Scientist: How does a nanobody grip a surface that mixes aromatic rings, exposed backbone and charges of both signs? That is the problem posed by this site on a DED domain-containing protein from the Patescibacteria group.

The target sequence is MGEISILTKEQKILLDLITKDPILSSEFYFTGGTALSEFYLHHRYSDDLDFFSLKEVDQQIIFTIMTEFGRKTGFTFNSNFREVVYRFQIAFPGKEPVKVDFGYYPYKLIEAGTKINGMRVDSLRDIATNKLFTVNQRKDVKDFVDLYFLLDDKYTFWDLLYGLEDKFSKVDIDLVLLAEDFLNVDNFTVLPRMIKLLKLPDLQKFFRKLAIEVAKRGVED

The starting nanobody is QVQLVESGGALVQPGGSLRLSCAASGFTFSIYAFRWYRQAPGKEREWVAYIDPLSKLISYEDSVKGRFTISRDDARNTVYLQMNSLKPEDTAVYYCAKGNFYIGSAEVDSWGQGTQVTVSS

Predicted complex (target, then binder):
């Protein structure tokens, strides 16, 4: 049986609008957990649409474009810009809200992404490298789940660490502290909405074992 | 254990300058973004400045642009806020915060205890 789309109707509408807009499609690439699941892993549902640019975000241009999209399709939105991210909370009548983020992310790409219908989709390698980065920065079960499936079938931890050092060349990684961050997996009580089978205790066992392995290497070095 | 310790808060006259420091420990400093927040009496805590892991992305709240400068010294695990041309409305407790760099959602996961800045004649 072939792969199914994880996207809702509303997410598909928004992705199509963004892909067909010449400014947004030329300046941004589709990335994050939703791109990871839709194009690569098919492992879980995902709510947010994340678009990154190597160039600074032009708030007025994006606001104007999103206002036009809303008039065409009947959605409304609230938006805010904080730090380097322009966030849209989008409301289609009678539907669950959709979060769309436009972020300035000026870090080199390890690999060129794939174009799909005129939109660049981030490479699996870059998404996976970013997930190692984010799992140690925030306490979100989705990042652990994503990293679990990436490490199960796609990459070793050491492949991702090499990618992180390549992508973020100034970063100095303390492996013992990184290993301690993996133990945050013990704080979770609920998994995201899964497509592939995964039990929370198995996720926790995996990261406890990984933490030990990584910590041992950090002490020996 | 994550620790963020701010220092350098003082009483200064309008037009003066002050440098705040935030010493960090208990985590991998180099992979985090850092922020300064401030909270004036009776007001909500507000964002002031942001710096990413590589010092490539630096941003400021509009009222402090051109007067405040955030920086980081990864060798010393320290974040700084240089405050120039201080005004009475800059009076607040200033907090250092660590959190994720943007992928999906930017969040603060740890706060310092704060350091008091008072600008008065």
């Amino acid at each position: 049986m072939g792969e199914i789309s994880i996207l809702t109707k509303e997410q598909k509408i928004l992705l199509d609008l963004i892909t067909k807009d010449p400014i947004l499609s030329s300046e941004f690439y589709f990335t994050g957990g939703t791109a990871l699941s839709e194009f690569y892993l098919h492992h879980r549902y995902s709510d947010d649409l994340d678009f990154f640019s190597l160039k600074e975000v032009d708030q007025q241009i994006i606001f104007t474009i999103m206002t036009e999209f809303g008039r065409k399709t009947g959605f409304t939105f609230n938006s805010n810009f904080r730090e380097v991210v322009y966030r849209f909370q989008i409301a289609f009548p009678g539907k669950e809200p959709v979060k769309v983020d436009f972020g300035y992310y000026p870090y080199k790409l390890i690999e060129a992404g794939t174009k799909i219908n005129g939109m660049r989709v981030d490479s699996l390698r870059d998404i996976a490298t970013n997930k190692l980065f984010t799992v140690n920065q925030r306490k979100d079960v989705k990042d652990f789940v994503d990293l679990y499936f990436l490490l199960d079938d796609k990459y070793t931890f050491w492949d991702l660490l090499y990618g992180l050092e390549d992508k973020f060349s100034k970063v100095d990684i303390d492996l013992v502290l990184l290993a301690e961050d993996f133990l945050n997996v013990d704080n979770f009580t609920v998994l995201p909405r899964m497509i592939k089978l995964l039990k929370l205790p198995d996720l926790q066992k995996f990261f406890r074992k990984l933490a030990i392995e990584v910590a041992k290497r950090g002490v020996e070095d | 254990q994550v620790q963020l310790v701010e220092s350098g808060g003082a009483l200064v006259q309008p037009g003066g300058s002050l440098r705040l420091s935030c010493a960090a420990s208990g985590f991998t400093f180099s992979i985090y973004a850092f922020r300064w927040y401030r909270q004036a009496p009776g007001k909500e805590r507000e964002w002031v400045a942001y710096i990413d892991p590589l010092s490539k992305l630096i941003s400021y709240e509009d009222s402090v642009k051109g007067r405040f400068t955030i920086s980081r010294d990864d060798a010393r695990n320290t974040v700084y806020l240089q405050m120039n041309s201080l005004k009475p409305e800059d009076t607040a407790v200033y907090y250092c915060a660590k959190g994720n760099f943007y992928i999906g959602s930017a969040e603060v996961d740890s706060w310092g205890q704060g350091t008091q800045v008072t600008v008065s004649s």

Colleague: The structures and binding effects here are inferred by computation, not observed. Numbering is sequential along each chain, with no antibody scheme. Each trial mutates the best binder so far, the reference, and is compared with it.

Scientist: Does p.Tyr32Phe with p.Asn100Asp weaken or strengthen association?

Colleague: Neither, by prediction. In CDR1, Phe32 still lies against target Gln137 but loses the hydrogen bond to the target's Asn136 backbone. In CDR3, Asp100 keeps target Gln137 and loses target Arg138, despite their opposite charges. Neither mutation is kept.

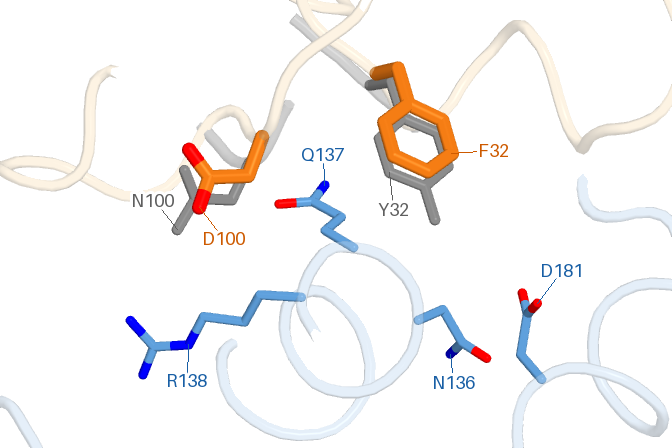
p.Tyr32Phe and p.Asn100Asp near target Asn136, Gln137 and Arg138, with old side chains gray, new ones orange and target residues blue. Throughout, dashed lines are the polar contacts of just the one model drawn; the text goes by what most predictions agree on, which may be fewer bonds.

Scientist: Is p.Arg35Tyr with p.Leu54Ile beneficial, detrimental or neutral?

Colleague: Neutral in the model, so the reference stands. Tyr35 touches target Glu83 without arginine's salt bridge. In CDR2, Ile54 retains the target's Tyr107 and Lys170 but no longer reaches its Phe168.

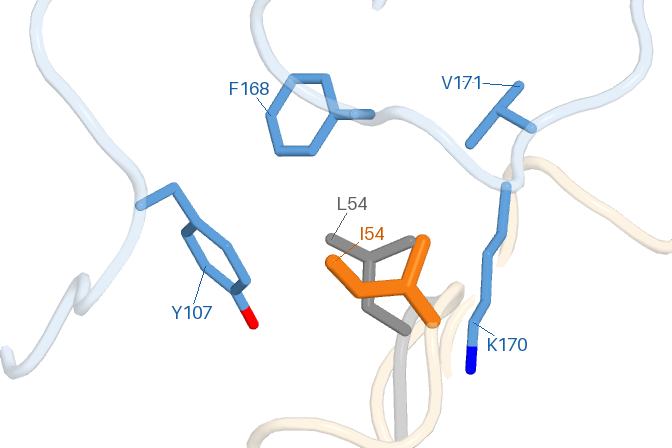
p.Leu54Ile beside target Tyr107, Phe168 and Lys170.

Scientist: Rate p.Leu54Gln with p.Tyr102Ile for affinity: positive, negative or null.

Colleague: Positive, as predicted, and this becomes the reference. Like leucine, Gln54 rests on target Tyr107 and Phe168, but its amide also hydrogen-bonds to target Ser169 and the backbone of target Ser169 and Lys170. Ile102 gives up tyrosine's contact with target Phe52. Satisfying the loop's polar groups plausibly explains the gain, though the mutations are not separated.

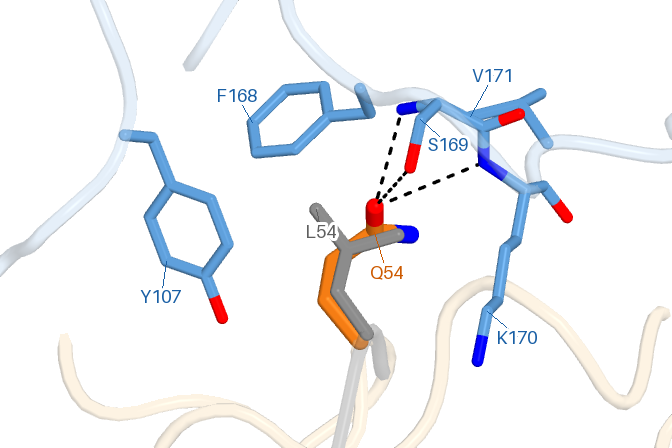
p.Leu54Gln with target Tyr107, Phe168, Ser169 and Lys170.

Scientist: Does p.Thr28Ile weaken or strengthen binding?

Colleague: It is expected to do neither. Thr28 in CDR1 touches target Ile173, and isoleucine extends to target Leu177 and Leu178. The extra hydrophobic contact brings no evident advantage and is not carried forward.

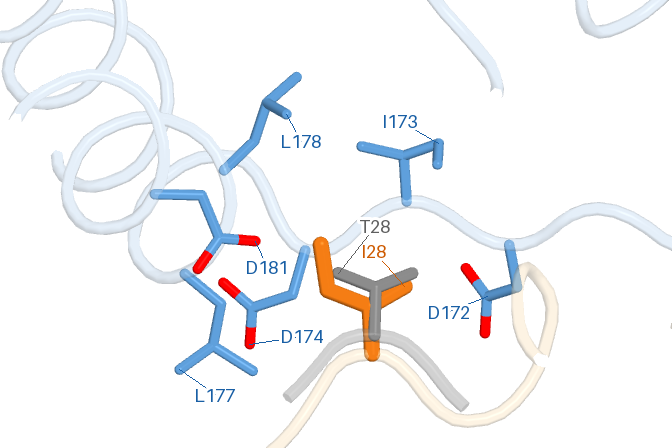
p.Thr28Ile near target Ile173, Leu177 and Leu178.

Scientist: Which label suits p.Tyr50Glu with p.Ser59Leu?

Colleague: Computationally neutral, leaving the reference unchanged. Glu50 in CDR2 keeps tyrosine's contact with target Glu83 but brings like charges together. Leu59 settles against target Glu83 and Val84, where serine only grazed the glutamate. Added packing may offset repulsion.

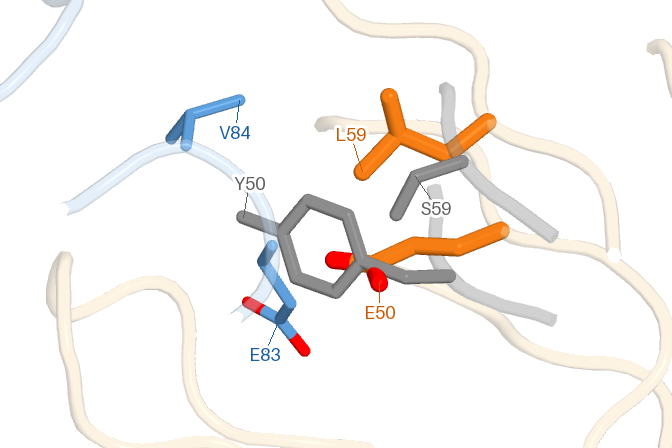
p.Tyr50Glu and p.Ser59Leu beside target Glu83 and Val84.

Scientist: How do you rate p.Tyr32Val with p.Asp109Tyr?

Colleague: Most likely null for predicted affinity, so neither stays. Val32 loses the bond to the target's Asn136 backbone and hardly reaches the surface. Tyr109 in CDR3 lies against target Gln137, Arg138 and Lys139, where aspartate made little contact. Loss and gain may cancel.

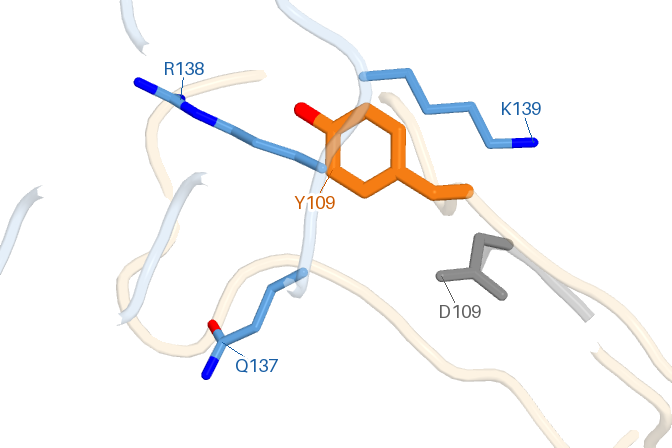
p.Asp109Tyr with target Gln137, Arg138 and Lys139.

Scientist: Is association weaker or stronger with p.Leu57Ile and p.Ile103Phe?

Colleague: About the same in the model, and the reference holds. Ile57 preserves leucine's contacts with target Val84, Tyr104 and Pro106. Phe103 keeps the target's Phe52 but trades its Tyr105 for its Val85, Asp101 and Gly103, so the larger ring seems merely to redistribute packing.

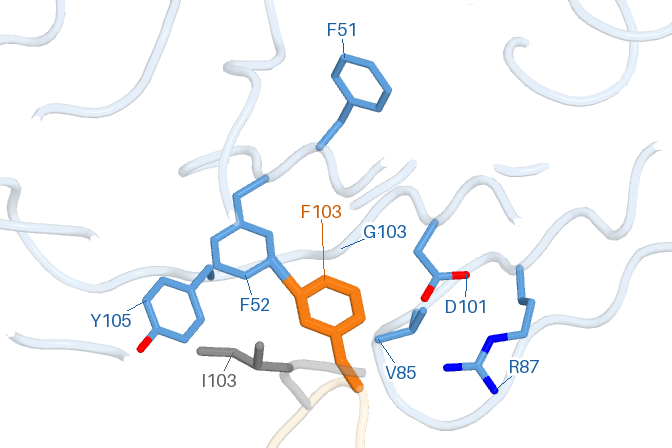
p.Ile103Phe among target Phe52, Val85, Asp101, Gly103 and Tyr105.

Scientist: Choose a label for p.Gly26Tyr with p.Gly99Pro.

Colleague: Strongly detrimental, by prediction, and the pair is dropped. Binder Gly26 only brushes target Leu177, as binder Gly99 does target Gln137. The variant cannot be placed reliably, so contacts cannot explain the result. Proline restricts the backbone and might distort CDR3.

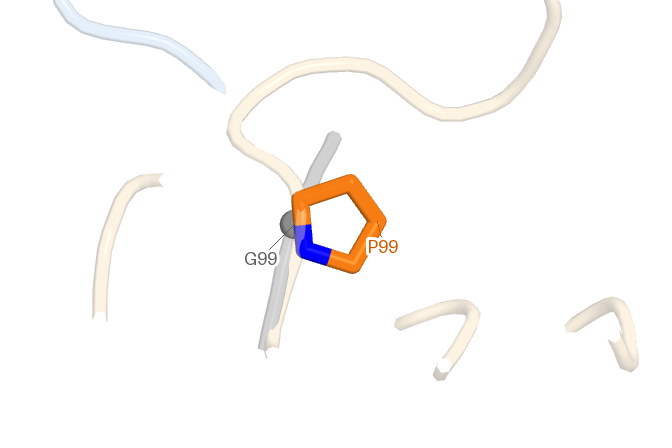
p.Gly99Pro, with no target residue close enough to draw.

Scientist: Positive, negative or null for p.Arg35Glu with p.Asp52Tyr?

Colleague: Negative for computed affinity, so the reference stays. Glu35 replaces a salt bridge to target Glu83 with like charges in proximity. Tyr52 bonds to that glutamate and touches target Val84, but loses aspartate's hydrogen bond to target Tyr107. Nearby, binder Gln54 loses a bond to target Ser169. Repulsion and rearrangement could both contribute.

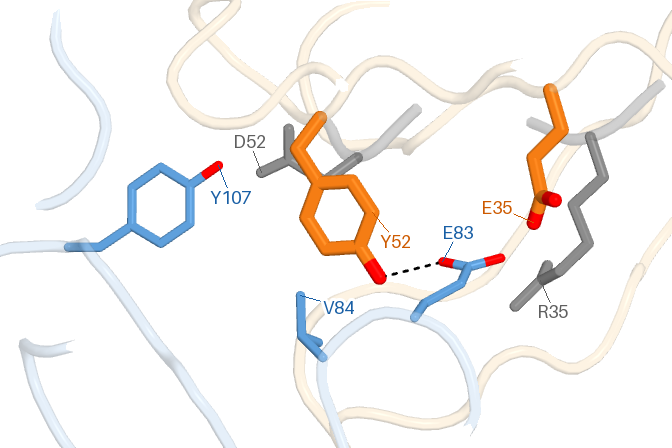
p.Arg35Glu and p.Asp52Tyr with target Glu83, Val84 and Tyr107.

Scientist: Does p.Gly26Trp with p.Tyr50Asp weaken or strengthen association?

Colleague: It weakens it in the model, and is set aside. Trp26, like glycine, scarcely meets target Leu177. Asp50 loses tyrosine's packing against target Glu83 and puts a negative charge beside it. Unlike the earlier glutamate variant, this one may lack compensating packing there, though tryptophan could also carry a cost.

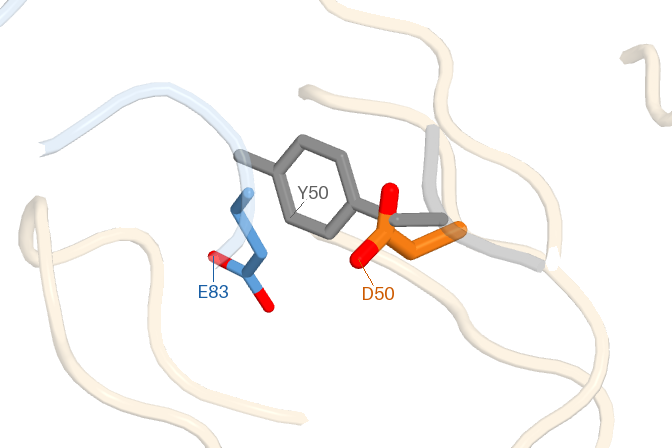
p.Tyr50Asp beside target Glu83.

Scientist: What label goes to p.Pro53Glu with p.Gly99Glu?

Colleague: Detrimental, by a large predicted margin, so neither is kept. In the reference, binder Pro53 rests on target Phe133 and binder Gly99 skims target Gln137. The variant has no trustworthy placement from which to read contacts. Both severe losses so far replace Gly99, hinting that CDR3 needs its smallness or flexibility, but each includes another mutation.

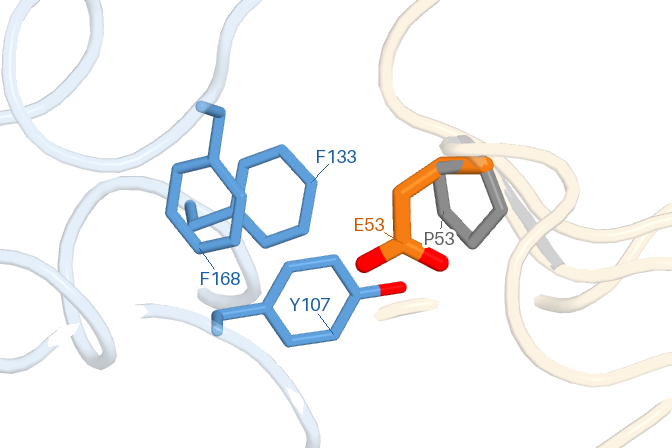
p.Pro53Glu laid onto the earlier design's pose, near target Tyr107, Phe133 and Phe168.

Scientist: Rate p.Ile31Asn with p.Ser59Val for affinity.

Colleague: Positive in the prediction, giving a new reference. Asn31 in CDR1 gives up isoleucine's packing on target Phe133, keeps its own backbone bond to target Gln137, and adds a hydrogen bond to the target's Asp172 backbone. Val59, like serine, makes only glancing contact. Binder Gln54 also gains packing on target Lys170. The credit cannot be divided between the mutations.

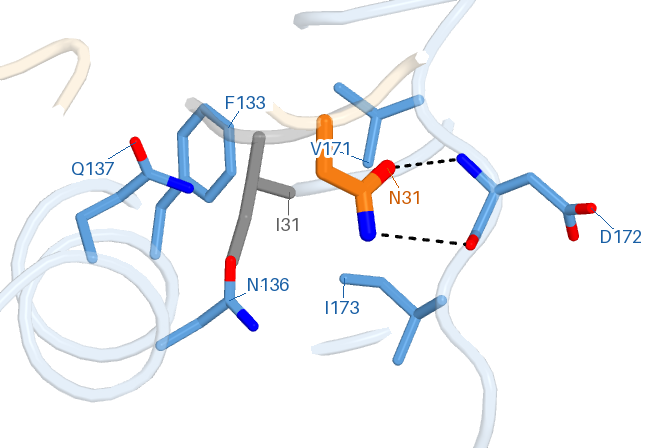
p.Ile31Asn near target Phe133, Gln137 and Asp172.

Scientist: Does p.Asn31Gly with p.Phe101Ser loosen or tighten binding?

Colleague: It is predicted to loosen it, so the reference remains. Gly31 loses the bond to target Asp172. In CDR3, Ser101 keeps the backbone bond to target Gln137 and adds a side-chain bond, but abandons phenylalanine's packing against target Tyr107, Phe133 and Phe168. A small polar group probably fills that aromatic patch poorly, although both mutations may matter.

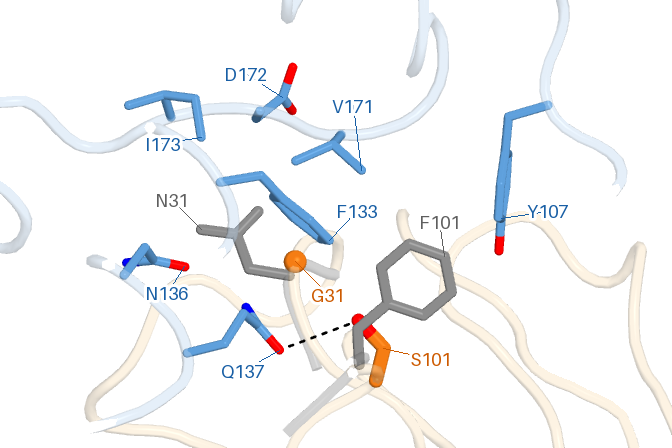
p.Asn31Gly and p.Phe101Ser with target Tyr107, Phe133, Gln137 and Asp172.

Scientist: Beneficial, detrimental or neutral for p.Asn31Ile with p.Leu57Ile?

Colleague: Neutral, as computed, and not adopted. Ile31 exchanges the bond to target Asp172 for renewed packing on target Phe133. Ile57 keeps target Val84, Tyr104 and Pro106 but loses target Tyr107. This cautions against attributing the earlier gain to Asn31 alone.

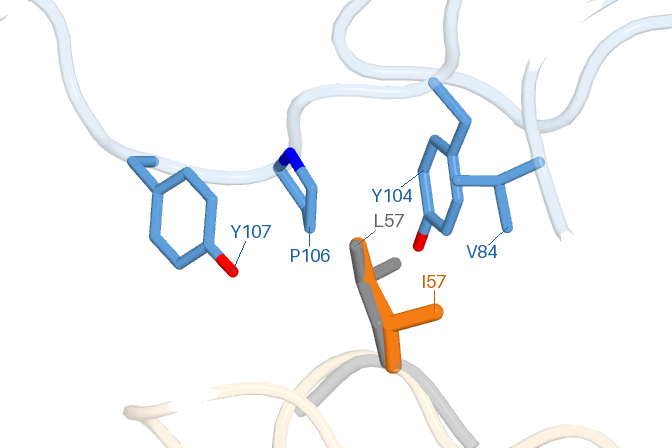
p.Leu57Ile beside target Val84, Tyr104, Pro106 and Tyr107.

Scientist: How does p.Ser55Glu with p.Leu57Ile rate?

Colleague: Positive for modelled affinity, and both enter the reference. Ser55 in CDR2 hardly reaches target Lys170, whereas the longer, negatively charged glutamate forms a salt bridge with it. Ile57 has the same partners as leucine. Its earlier pairings are neutral, so the bridge is the likelier explanation, though Glu55 is not tested alone.

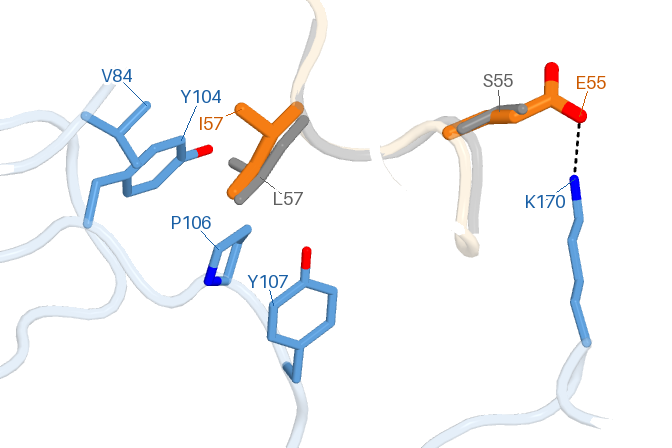
p.Ser55Glu and p.Leu57Ile with target Val84, Tyr104, Pro106, Tyr107 and Lys170.

Scientist: Does p.Tyr50Arg weaken or strengthen association?

Colleague: It strengthens it, by prediction, and is kept. Arg50 lies against target Glu83 as tyrosine does and adds a salt bridge alongside that of binder Arg35. Elsewhere, binder Phe101 gains target Tyr105, while binder Lys56 loses its bond to the target's Pro106 backbone. This mutation stands alone, so the gain belongs to it, probably through charge complementarity.

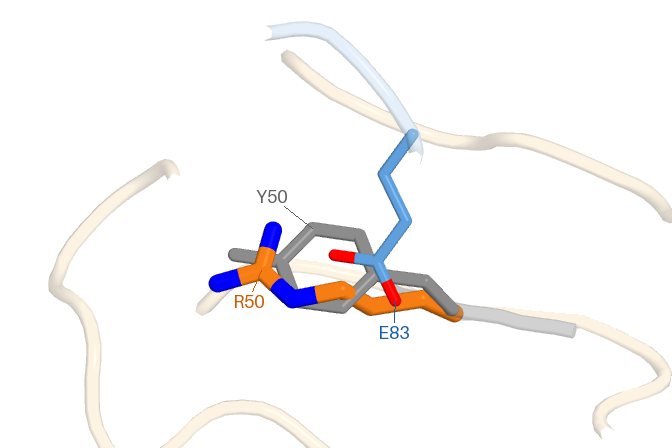
p.Tyr50Arg beside target Glu83.

Scientist: Which design ranks best overall?

Colleague: That last variant, carrying p.Ile31Asn, p.Tyr50Arg, p.Leu54Gln, p.Ser55Glu, p.Leu57Ile, p.Ser59Val and p.Tyr102Ile. Its predicted binding is far better than the start's, and its interface is modelled with confidence.

Its sequence is QVQLVESGGALVQPGGSLRLSCAASGFTFSNYAFRWYRQAPGKEREWVARIDPQEKIIVYEDSVKGRFTISRDDARNTVYLQMNSLKPEDTAVYYCAKGNFIIGSAEVDSWGQGTQVTVSS

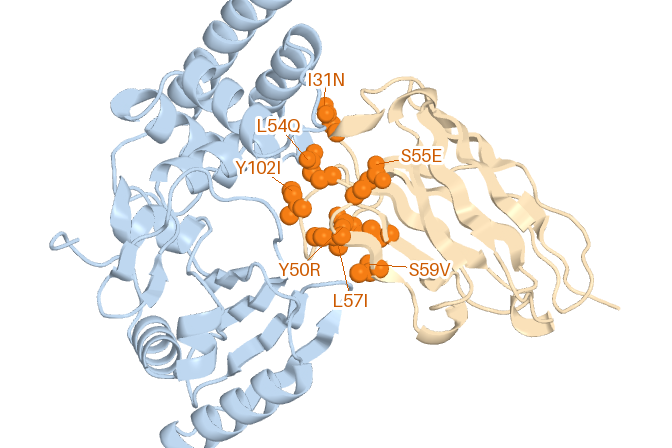
The final complex, with the target pale blue, the binder pale orange and side chains that differ from the start as orange spheres.

Scientist: So what does this target want from a binder?

Colleague: The predictions favor matched charges in CDR2: most clearly Arg50, joining CDR1's Arg35 at target Glu83, and probably Glu55 at target Lys170. They also favor designs with amides facing exposed target backbone, through binder Gln54 and, less certainly, Asn31. For packing, they favor an aromatic Phe101 in the binder against the target's Tyr107, Phe133 and Phe168, with hydrophobic side chains at binder positions 57 and 103, where exact shape seems less important.

They argue for keeping binder Gly99 and avoiding acids near target Glu83, though that evidence comes from paired mutations and one such acid is tolerated. Extra bulk at binder positions 28 or 109 adds contact without a predicted gain, so suitable chemistry appears to count for more than simply touching more of the target.